Reading a minibinder against a DUF5678 domain-containing protein, one substitution at a time

The target, a bacterial DUF5678 domain-containing protein: MKLPTTNEEMEAIYNRYVKPLEGQYWGKFVAVCLDGRVLLGDDELQLFQEALHQFGSGNFVMMRVGLKAVGKIR
The starting binder, a minibinder of 86 residues: MKLVKKVVPENVDELVEVVKEALKEGKIVEIARKKEPSEPLVELTSENDAEVKPIEVEGEAYLRIEFKQSAIIYLFAKALVVFIYD

Predicted complex (target, then binder):
């Protein structure tokens, strides 16, 4: 599976793995492994380090729970 | 799509500058592992509106690509080749 780079790919990952977390974890960083495992954290750098160890380089994407793209109006 | 440049960056700073300059010029940027150059990890254009920066964790350098949707990906800098297309 390839890392997401399009708005559609990122939105699909967000809706599948991150959207369910909005009720309890709003504002957290989330590392989503390409196989669907997730890690949550309050700090980007610490979470990145954990995700590197658990998921491996190039096998995850970092997102924010509930964060919308800057400049999106909806 | 016409290949105009291939770069194997020597360090993460060169990698960042090559990618940023190509995007600024409106080019298409593909980044792949040197070991699998025909299988791009990521393809970028100016439409992604991505912020590209170096980051270091535990002594290893990574290319940090933050997309407008707040998604961030990290690519290990030492193992990459960059293809630039018109």
């Amino acid at each position: 599976m390839k890392l997401p780079t399009t708005n559609e790919e990122m939105e699909a990952i967000y809706n599948r793995y991150v959207k369910p977390l909005e009720g309890q974890y709003w504002g957290k960083f989330v590392a989503v492994c390409l196989d669907g495992r997730v890690l949550l954290g309050d700090d980007e750098l610490q979470l990145f380090q954990e995700a590197l160890h658990q998921f491996g380089s190039g096998n995850f994407v970092m997102m924010r729970v509930g964060l919308k793209a800057v400049g999106k109006i909806r | 799509m016409k290949l105009v440049k291939k770069v194997v960056p020597e360090n993460v700073d060169e990698l960042v500058e090559v990618v940023k300059e190509a995007l600024k010029e409106g080019k298409i940027v593909e980044i792949a592992r040197k070991k699998e150059p025909s299988e791009p990890l990521v393809e970028l254009t100016s439409e992604n509106d991505a912020e590209v920066k170096p980051i270091e964790v535990e002594g290893e350098a990574y290319l940090r690509i933050e997309f407008k949707q707040s998604a961030i990906i990290y690519l290990f800098a030492k193992a990459l080749v960059v293809f630039i297309y018109d």

The site on the target has three parts. A helix offers E44, L45, F48, Q49 and L52, mostly a greasy face with some polar edges. A strand, F60 to M63, can pair with a strand of the binder. The N-terminal stretch, including K2, L3, T5, N7 and M10, lies alongside. In the starting design, the binder's I55, V57 and Y62 pack on the helix, its I72 pairs with the target's M62, its F67 covers T5 and M10, and its R64 forms a salt bridge with E44.

Structures and outcomes alike are computed, not measured: a structure prediction model scores each modelled interface, and the effect on binding is inferred from that. Each candidate is compared with the parent, meaning the best design so far. Try answering each question before reading on.

Is the E43Q + R64I + I72F candidate an improvement over the parent for binding the target? No, it's predicted to be a large step backward, so the starting design stays the parent. E43 (strand 3) only grazes the target's T5, R64 (strand 5) bridges to E44, and I72 (strand 6) pairs through its backbone with M62 and packs on it. The model settles on no reliable pose for the candidate, so its new contacts can't be read. The bulkier ring at 72 may fit poorly, but three substitutions arrive together and none can be blamed alone.

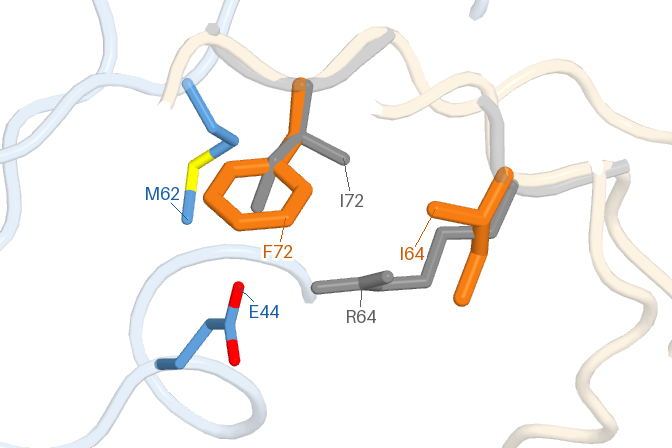
Close-up of R64I and I72F, with the old side chains in gray, the new ones in orange, and the target's E44 and M62 in blue. Here and below, any dashes link polar atoms that lie close in one sampled model; a bond that most other predictions lack is treated as absent in the text.

In terms of binding, is the F67Q candidate an improvement or a regression over the parent? A regression, by the model's estimate, and the parent is unchanged. F67, in strand 5, packs on the target's T5 and M10. With glutamine there, the predicted pose is no longer trustworthy. A likely reason is that a polar side chain is a poor replacement for an aromatic ring against M10.

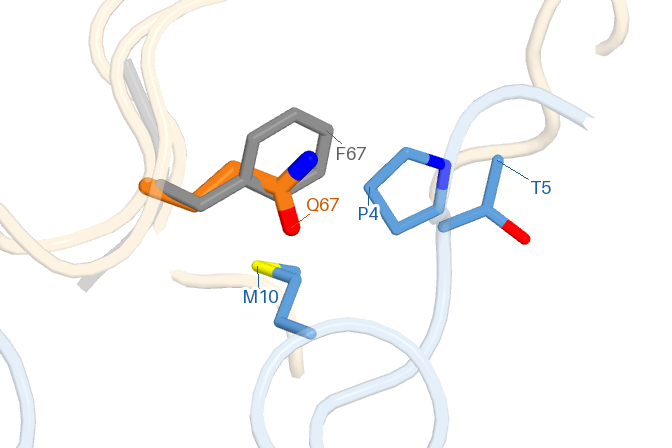
Close-up of F67Q beside the target's P4, T5 and M10.

Would one anticipate the R64N candidate to bind the target less well than the parent? No, comparable binding is predicted, and the parent stays. Asparagine is shorter and uncharged, so R64's salt bridge with the target's E44 disappears, and so does the hydrogen bond from the binder's Y74 to E44. R33 meanwhile picks up hydrogen bonds to N59 and the backbone of S57. The bridge to E44 therefore seems to add little here.

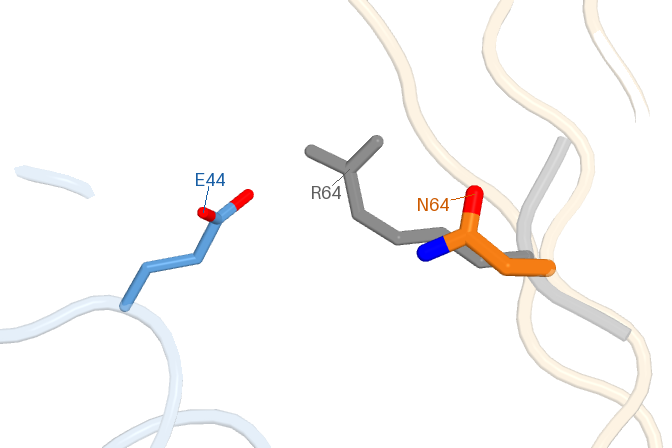
Close-up of R64N beside the target's E44.

What should we expect of K68P + Q69S: will this candidate keep, gain or lose binding to the target? It is predicted to gain binding, and both substitutions carry forward into a new parent. They sit in the loop before strand 6. Residue 68 only brushes the target before and after, while Q69 gives up its hydrogen bond to N7, and S69 merely grazes M10. R33 gains its bonds to S57 and N59, but it did so in the R64N candidate too, without a better ranking. The contacts don't explain this gain.

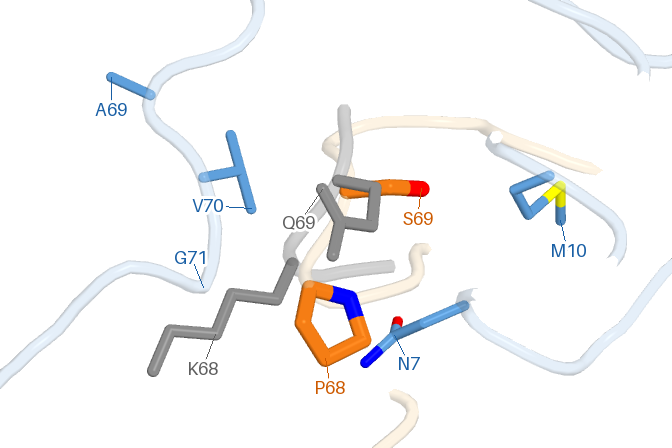
Close-up of K68P and Q69S beside the target's N7, M10, A69, V70 and G71.

Is the R33V + E43V + Y74P candidate an improvement over the parent for binding the target? No, the model predicts a much weaker binder, and the parent holds. In the parent, R33 (strand 2) hydrogen-bonds to N59 and the backbone of S57, E43 (strand 3) forms a salt bridge with K2, and Y74 (strand 6) packs on F48, F60 and M62 while hydrogen-bonding to E44. The candidate has no dependable pose. Two charged groups and an aromatic ring vanish at once, which probably costs a good deal, though the shares can't be separated.

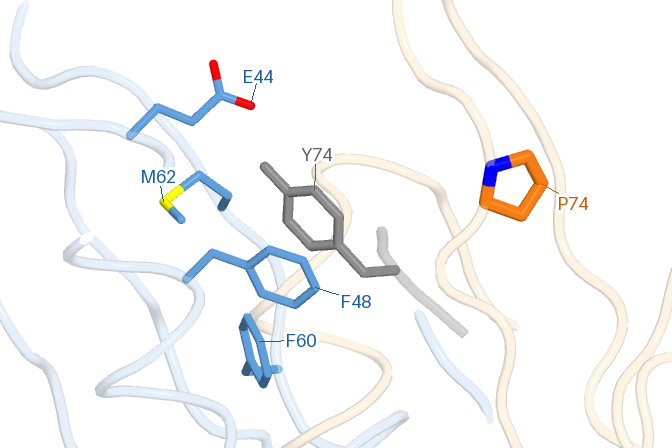
Close-up of Y74P, laid onto the earlier design's pose, beside the target's E44, F48, F60 and M62.

In terms of binding, is the A71L candidate an improvement or a regression over the parent? A marked regression is predicted, so alanine stays. A71, in strand 6, packs on the target's M10 and M63, and leucine touches the same two residues. But the whole pose shifts, and R33's bonds to S57 and N59 are lost along with the backbone pairing between L41 and the target's L3. Leucine is probably too large for this spot.

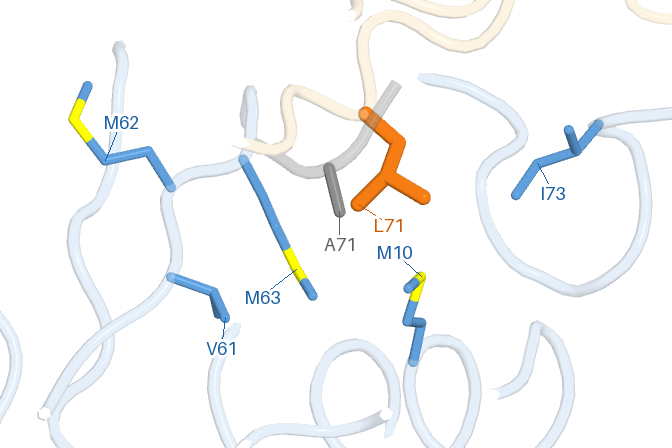
Close-up of A71L beside the target's M10, V61, M62, M63 and I73.

Would one anticipate the P68F + Y74R candidate to bind the target less well than the parent? Yes, much weaker binding is predicted, and the parent is kept. P68 only grazes the target's G71, whereas Y74 packs on F48, F60 and M62 and hydrogen-bonds to E44. Again no believable pose emerges. A charged arginine is probably a poor stand-in for a ring among greasy neighbours, but F68 may contribute to the loss.

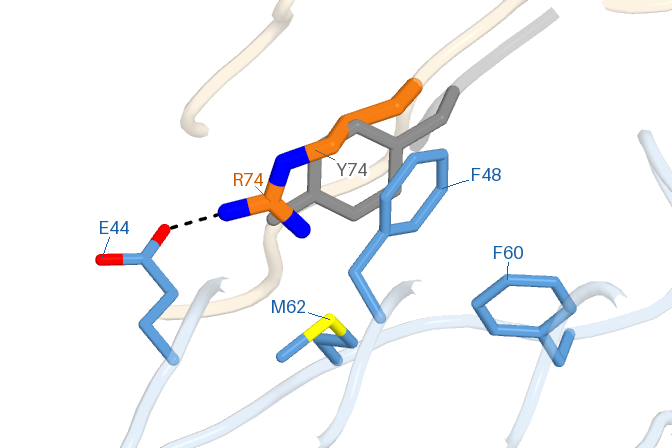
Close-up of Y74R beside the target's E44, F48, F60 and M62.

Does S70G, at the start of strand 6, look likely to keep, gain or lose binding to the target? The candidate is predicted to gain binding, and G70 joins the parent. Serine makes only glancing contact with the target's M62, L67 and V70, and glycine keeps just the one with M62. Nearby, the binder's I73 now packs on V61. That is a small change, and it doesn't fully account for the gain.

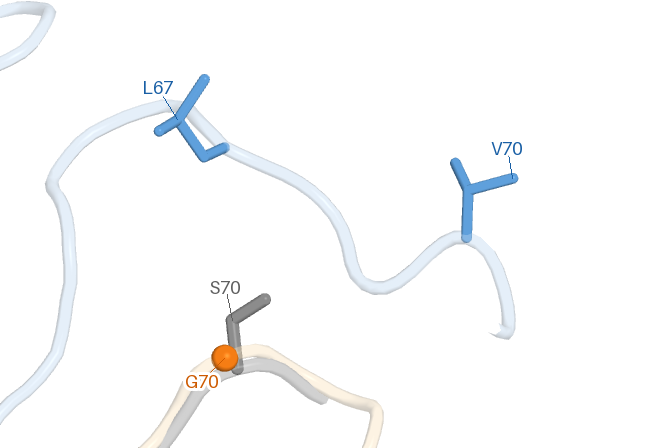
Close-up of S70G beside the target's L67 and V70.

Is the R64K + F76L candidate an improvement over the parent for binding the target? No, it's predicted to be on par, so neither substitution is kept. Lysine holds the salt bridge with the target's E44, as its matching charge would suggest. At 76, in strand 6, the hydrogen bond to S57 comes from the binder's backbone, and it survives the change of side chain.

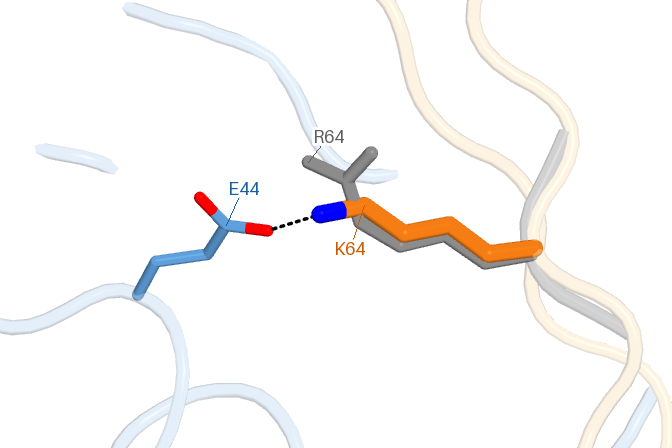
Close-up of R64K beside the target's E44.

In terms of binding, is the L41I + I55F + V57F candidate an improvement or a regression over the parent? An improvement is predicted, and all three substitutions carry forward. Residue 41 (strand 3) keeps its backbone pairing with the target's L3. In strand 4, F55 now packs firmly on F48, where isoleucine only grazed it, and F57 adds L45 to the F48 and Q49 that valine already covered. The salt bridge from R64 and the hydrogen bond from Y74, both to E44, disappear. The larger aromatic surface on the helix probably outweighs them, though the three substitutions aren't tested apart.

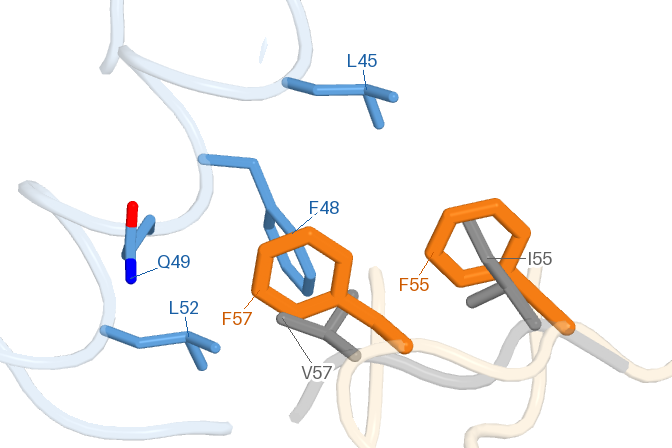
Close-up of I55F and V57F beside the target's L45, F48, Q49 and L52.

Would one anticipate the R64K candidate to bind the target less well than the parent? No, comparable binding is predicted, and arginine stays. In this parent, R64 has no lasting contact with the target, and neither does K64. Swapping one positive charge for another where nothing is gripped should matter little.

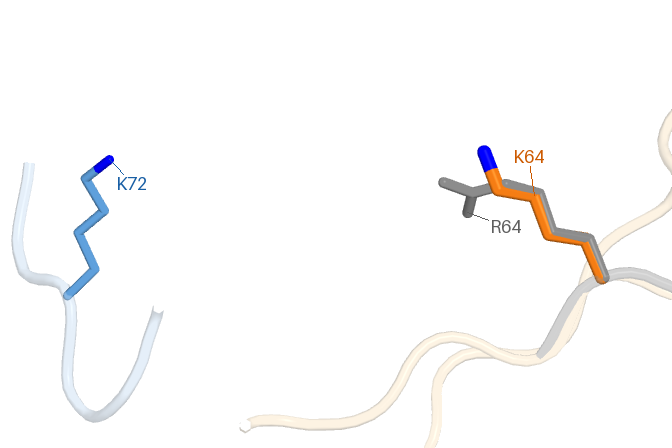
Close-up of R64K beside the target's K72.

Is E66M, in strand 5, expected to keep, gain or lose binding to the target? This candidate is predicted to keep it, and the parent is unchanged. Neither glutamate nor methionine makes a stable contact, so the side chain appears to have little influence here.

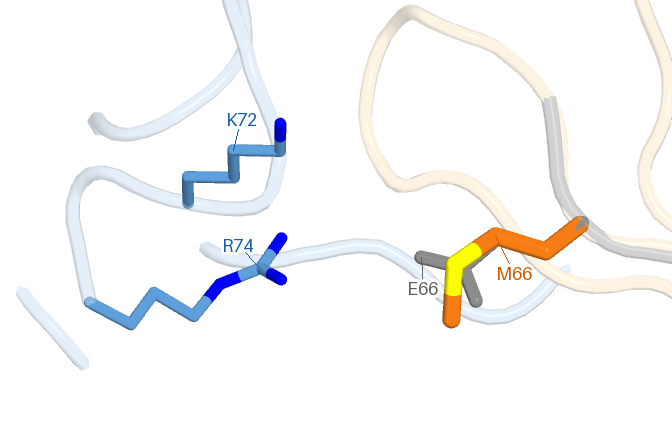
Close-up of E66M beside the target's K72 and R74.

Is the E39K + E51K candidate an improvement over the parent for binding the target? No, the prediction is a tie, and the parent stays. E39, in a loop, just brushes the target's M1, and E51, in strand 4, reaches nothing consistently. Both lysines are equally detached, so reversing these charges has no visible effect at the interface.

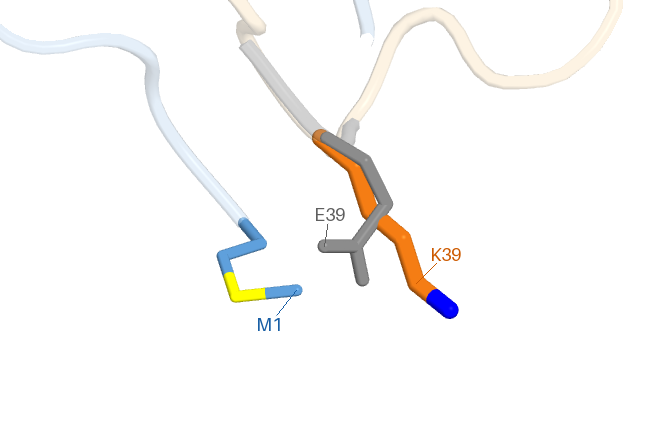
Close-up of E39K beside the target's M1.

In terms of binding, is the Y62F candidate an improvement or a regression over the parent? Neither; it is predicted to perform on par, and tyrosine stays. Residue 62, in strand 5, packs on the target's F48 and L52 with either side chain. The ring seems to do the work, and the hydroxyl looks dispensable.

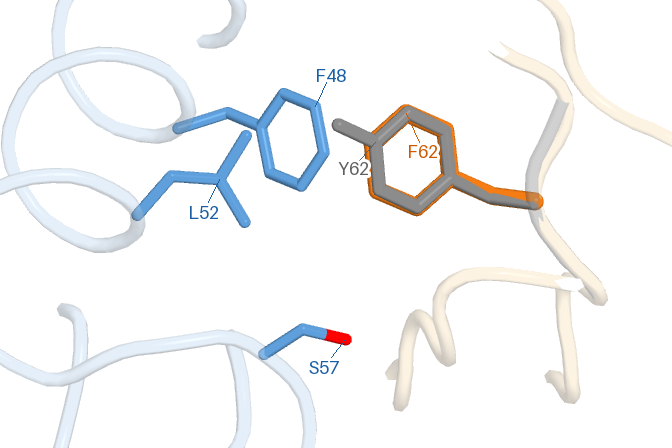
Close-up of Y62F beside the target's F48, L52 and S57.

Would one anticipate the R33M + F57Y candidate to bind the target less well than the parent? Yes, weaker binding is predicted, and the parent holds. M33 loses the hydrogen bonds to N59 and the backbone of S57. Y57 gains one to Q49 but no longer packs on L45. Methionine can't replace arginine's polar contacts, which may explain the drop, although Y57 could share in it.

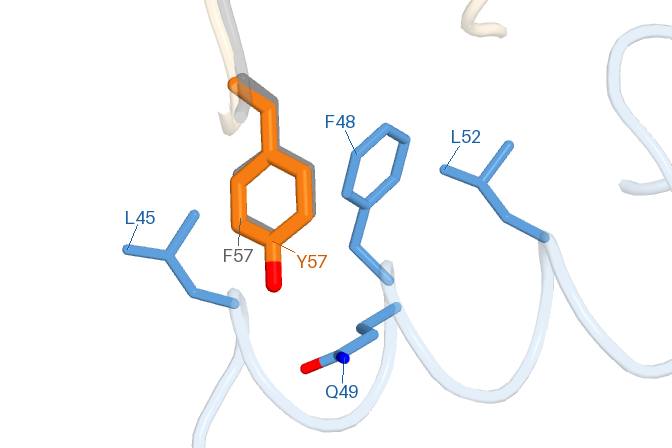
Close-up of F57Y beside the target's L45, F48, Q49 and L52.

And R33E + P40L + F57T: is this candidate likely to keep, gain or lose binding to the target? It is predicted to lose a great deal, so the parent remains. E33 finds no lasting contact, L40 still packs on K2, and T57 touches L45 and F48 while hydrogen-bonding to Q49. The salt bridges from the binder's E30 and E43 to K2 also go. Reversed charge at 33 and a much smaller side chain at 57 are both plausible causes, but they can't be told apart.

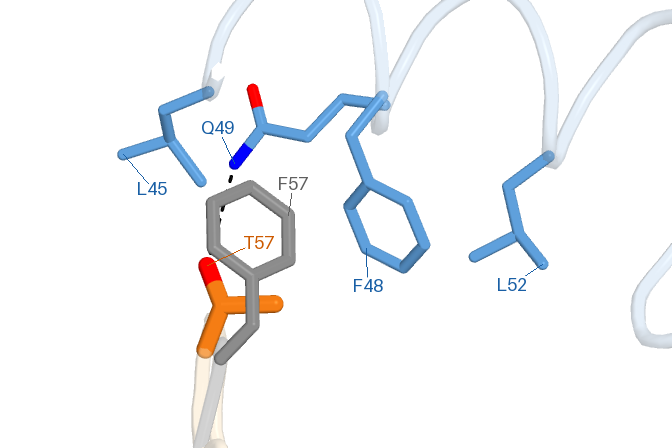
Close-up of F57T beside the target's L45, F48, Q49 and L52.

Is the E66N + L75Y candidate an improvement over the parent for binding the target? No, a large step backward is predicted, and the parent is kept. N66 gains contacts with the target's G71 and K72, while Y75, in strand 6, still only skims S57. Yet the pose moves, and R33 loses its bonds to S57 and N59. New contacts evidently don't make up for a disturbed arrangement, and which substitution disturbs it is unclear.

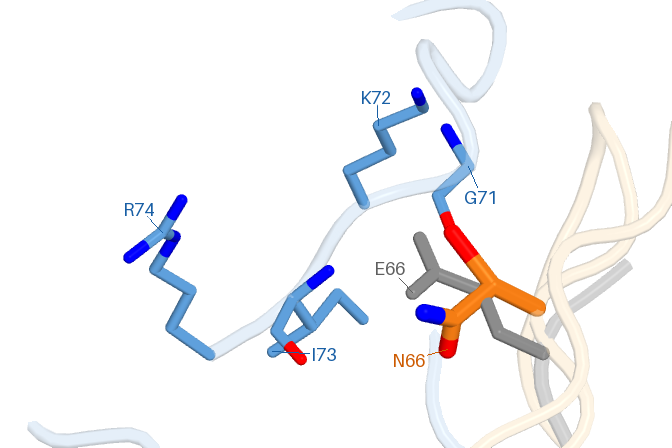
Close-up of E66N beside the target's G71, K72, I73 and R74.

In terms of binding, is the R33S + E51W + F67D candidate an improvement or a regression over the parent? A severe regression is predicted, and nothing carries forward. S33 loses arginine's hydrogen bonds, D67 only grazes N7 and M10 where phenylalanine packed on T5 and M10, and W51 gains packing on R74. A charged group in place of the ring at 67 probably hurts, as glutamine's polarity did, but the loss is shared among three substitutions.

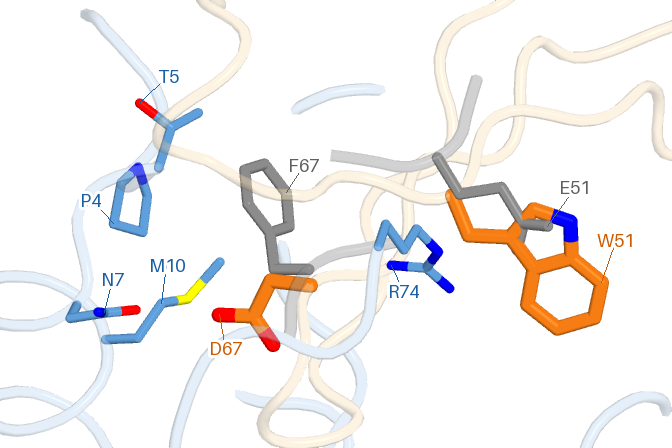
Close-up of E51W and F67D beside the target's P4, T5, N7, M10 and R74.

Would one anticipate the R33M + E39V candidate to bind the target less well than the parent? Yes, weaker binding is predicted, and the parent stands. M33 again loses the bonds to S57 and N59, and the binder's E30 lets go of K2. E39 was only brushing M1, so the loss of arginine's polar contacts is the likelier cause, though not an isolated one.

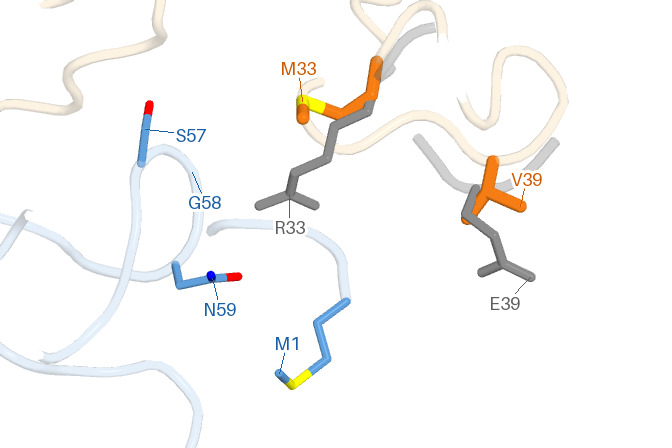
Close-up of R33M and E39V beside the target's M1, S57, G58 and N59.

The best design overall is therefore the last parent, which carries L41I, I55F, V57F, K68P, Q69S and S70G. It is predicted to be far better than the starting design, with a confidently modelled interface.

The final binder: MKLVKKVVPENVDELVEVVKEALKEGKIVEIARKKEPSEPIVELTSENDAEVKPFEFEGEAYLRIEFPSGAIIYLFAKALVVFIYD

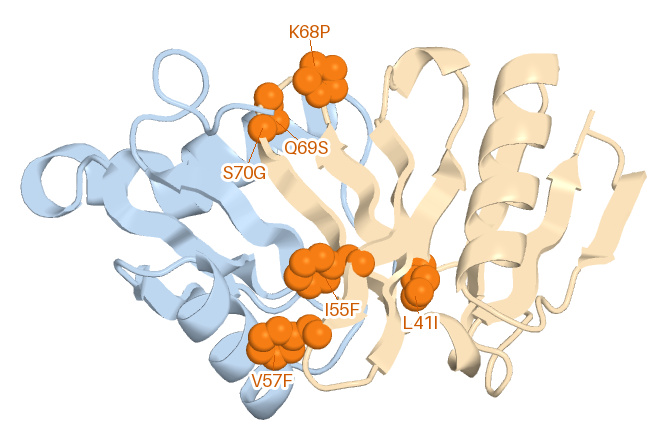
The whole final complex, with the target in pale blue, the binder in pale orange, and the side chains that differ from the start as orange spheres.

What does this target want from a binder? The predictions favor aromatic side chains against its helix. Phenylalanines at 55 and 57 arrive with a gain, and either phenylalanine or tyrosine serves at 62. Position 67 favors phenylalanine over T5 and M10, since glutamine alone does worse. Position 74 appears to want its tyrosine ring near F48 and M62, although both replacements came with other substitutions.

Position 71 favors a small residue, because leucine alone shifts the pose. Glycine is favored at 70. Arginine at 33 looks valuable for reaching S57 and N59: every candidate without it falls, though never with that substitution alone. Acidic side chains at 30 and 43 suit the positively charged K2, but their worth isn't isolated.

Other positions are forgiving. Residue 64 does as well without its salt bridge to E44, and 66 accepts methionine. The predictions advise against polar or charged replacements for the ring at 67, extra bulk at 71, and giving up arginine at 33 for a new contact elsewhere.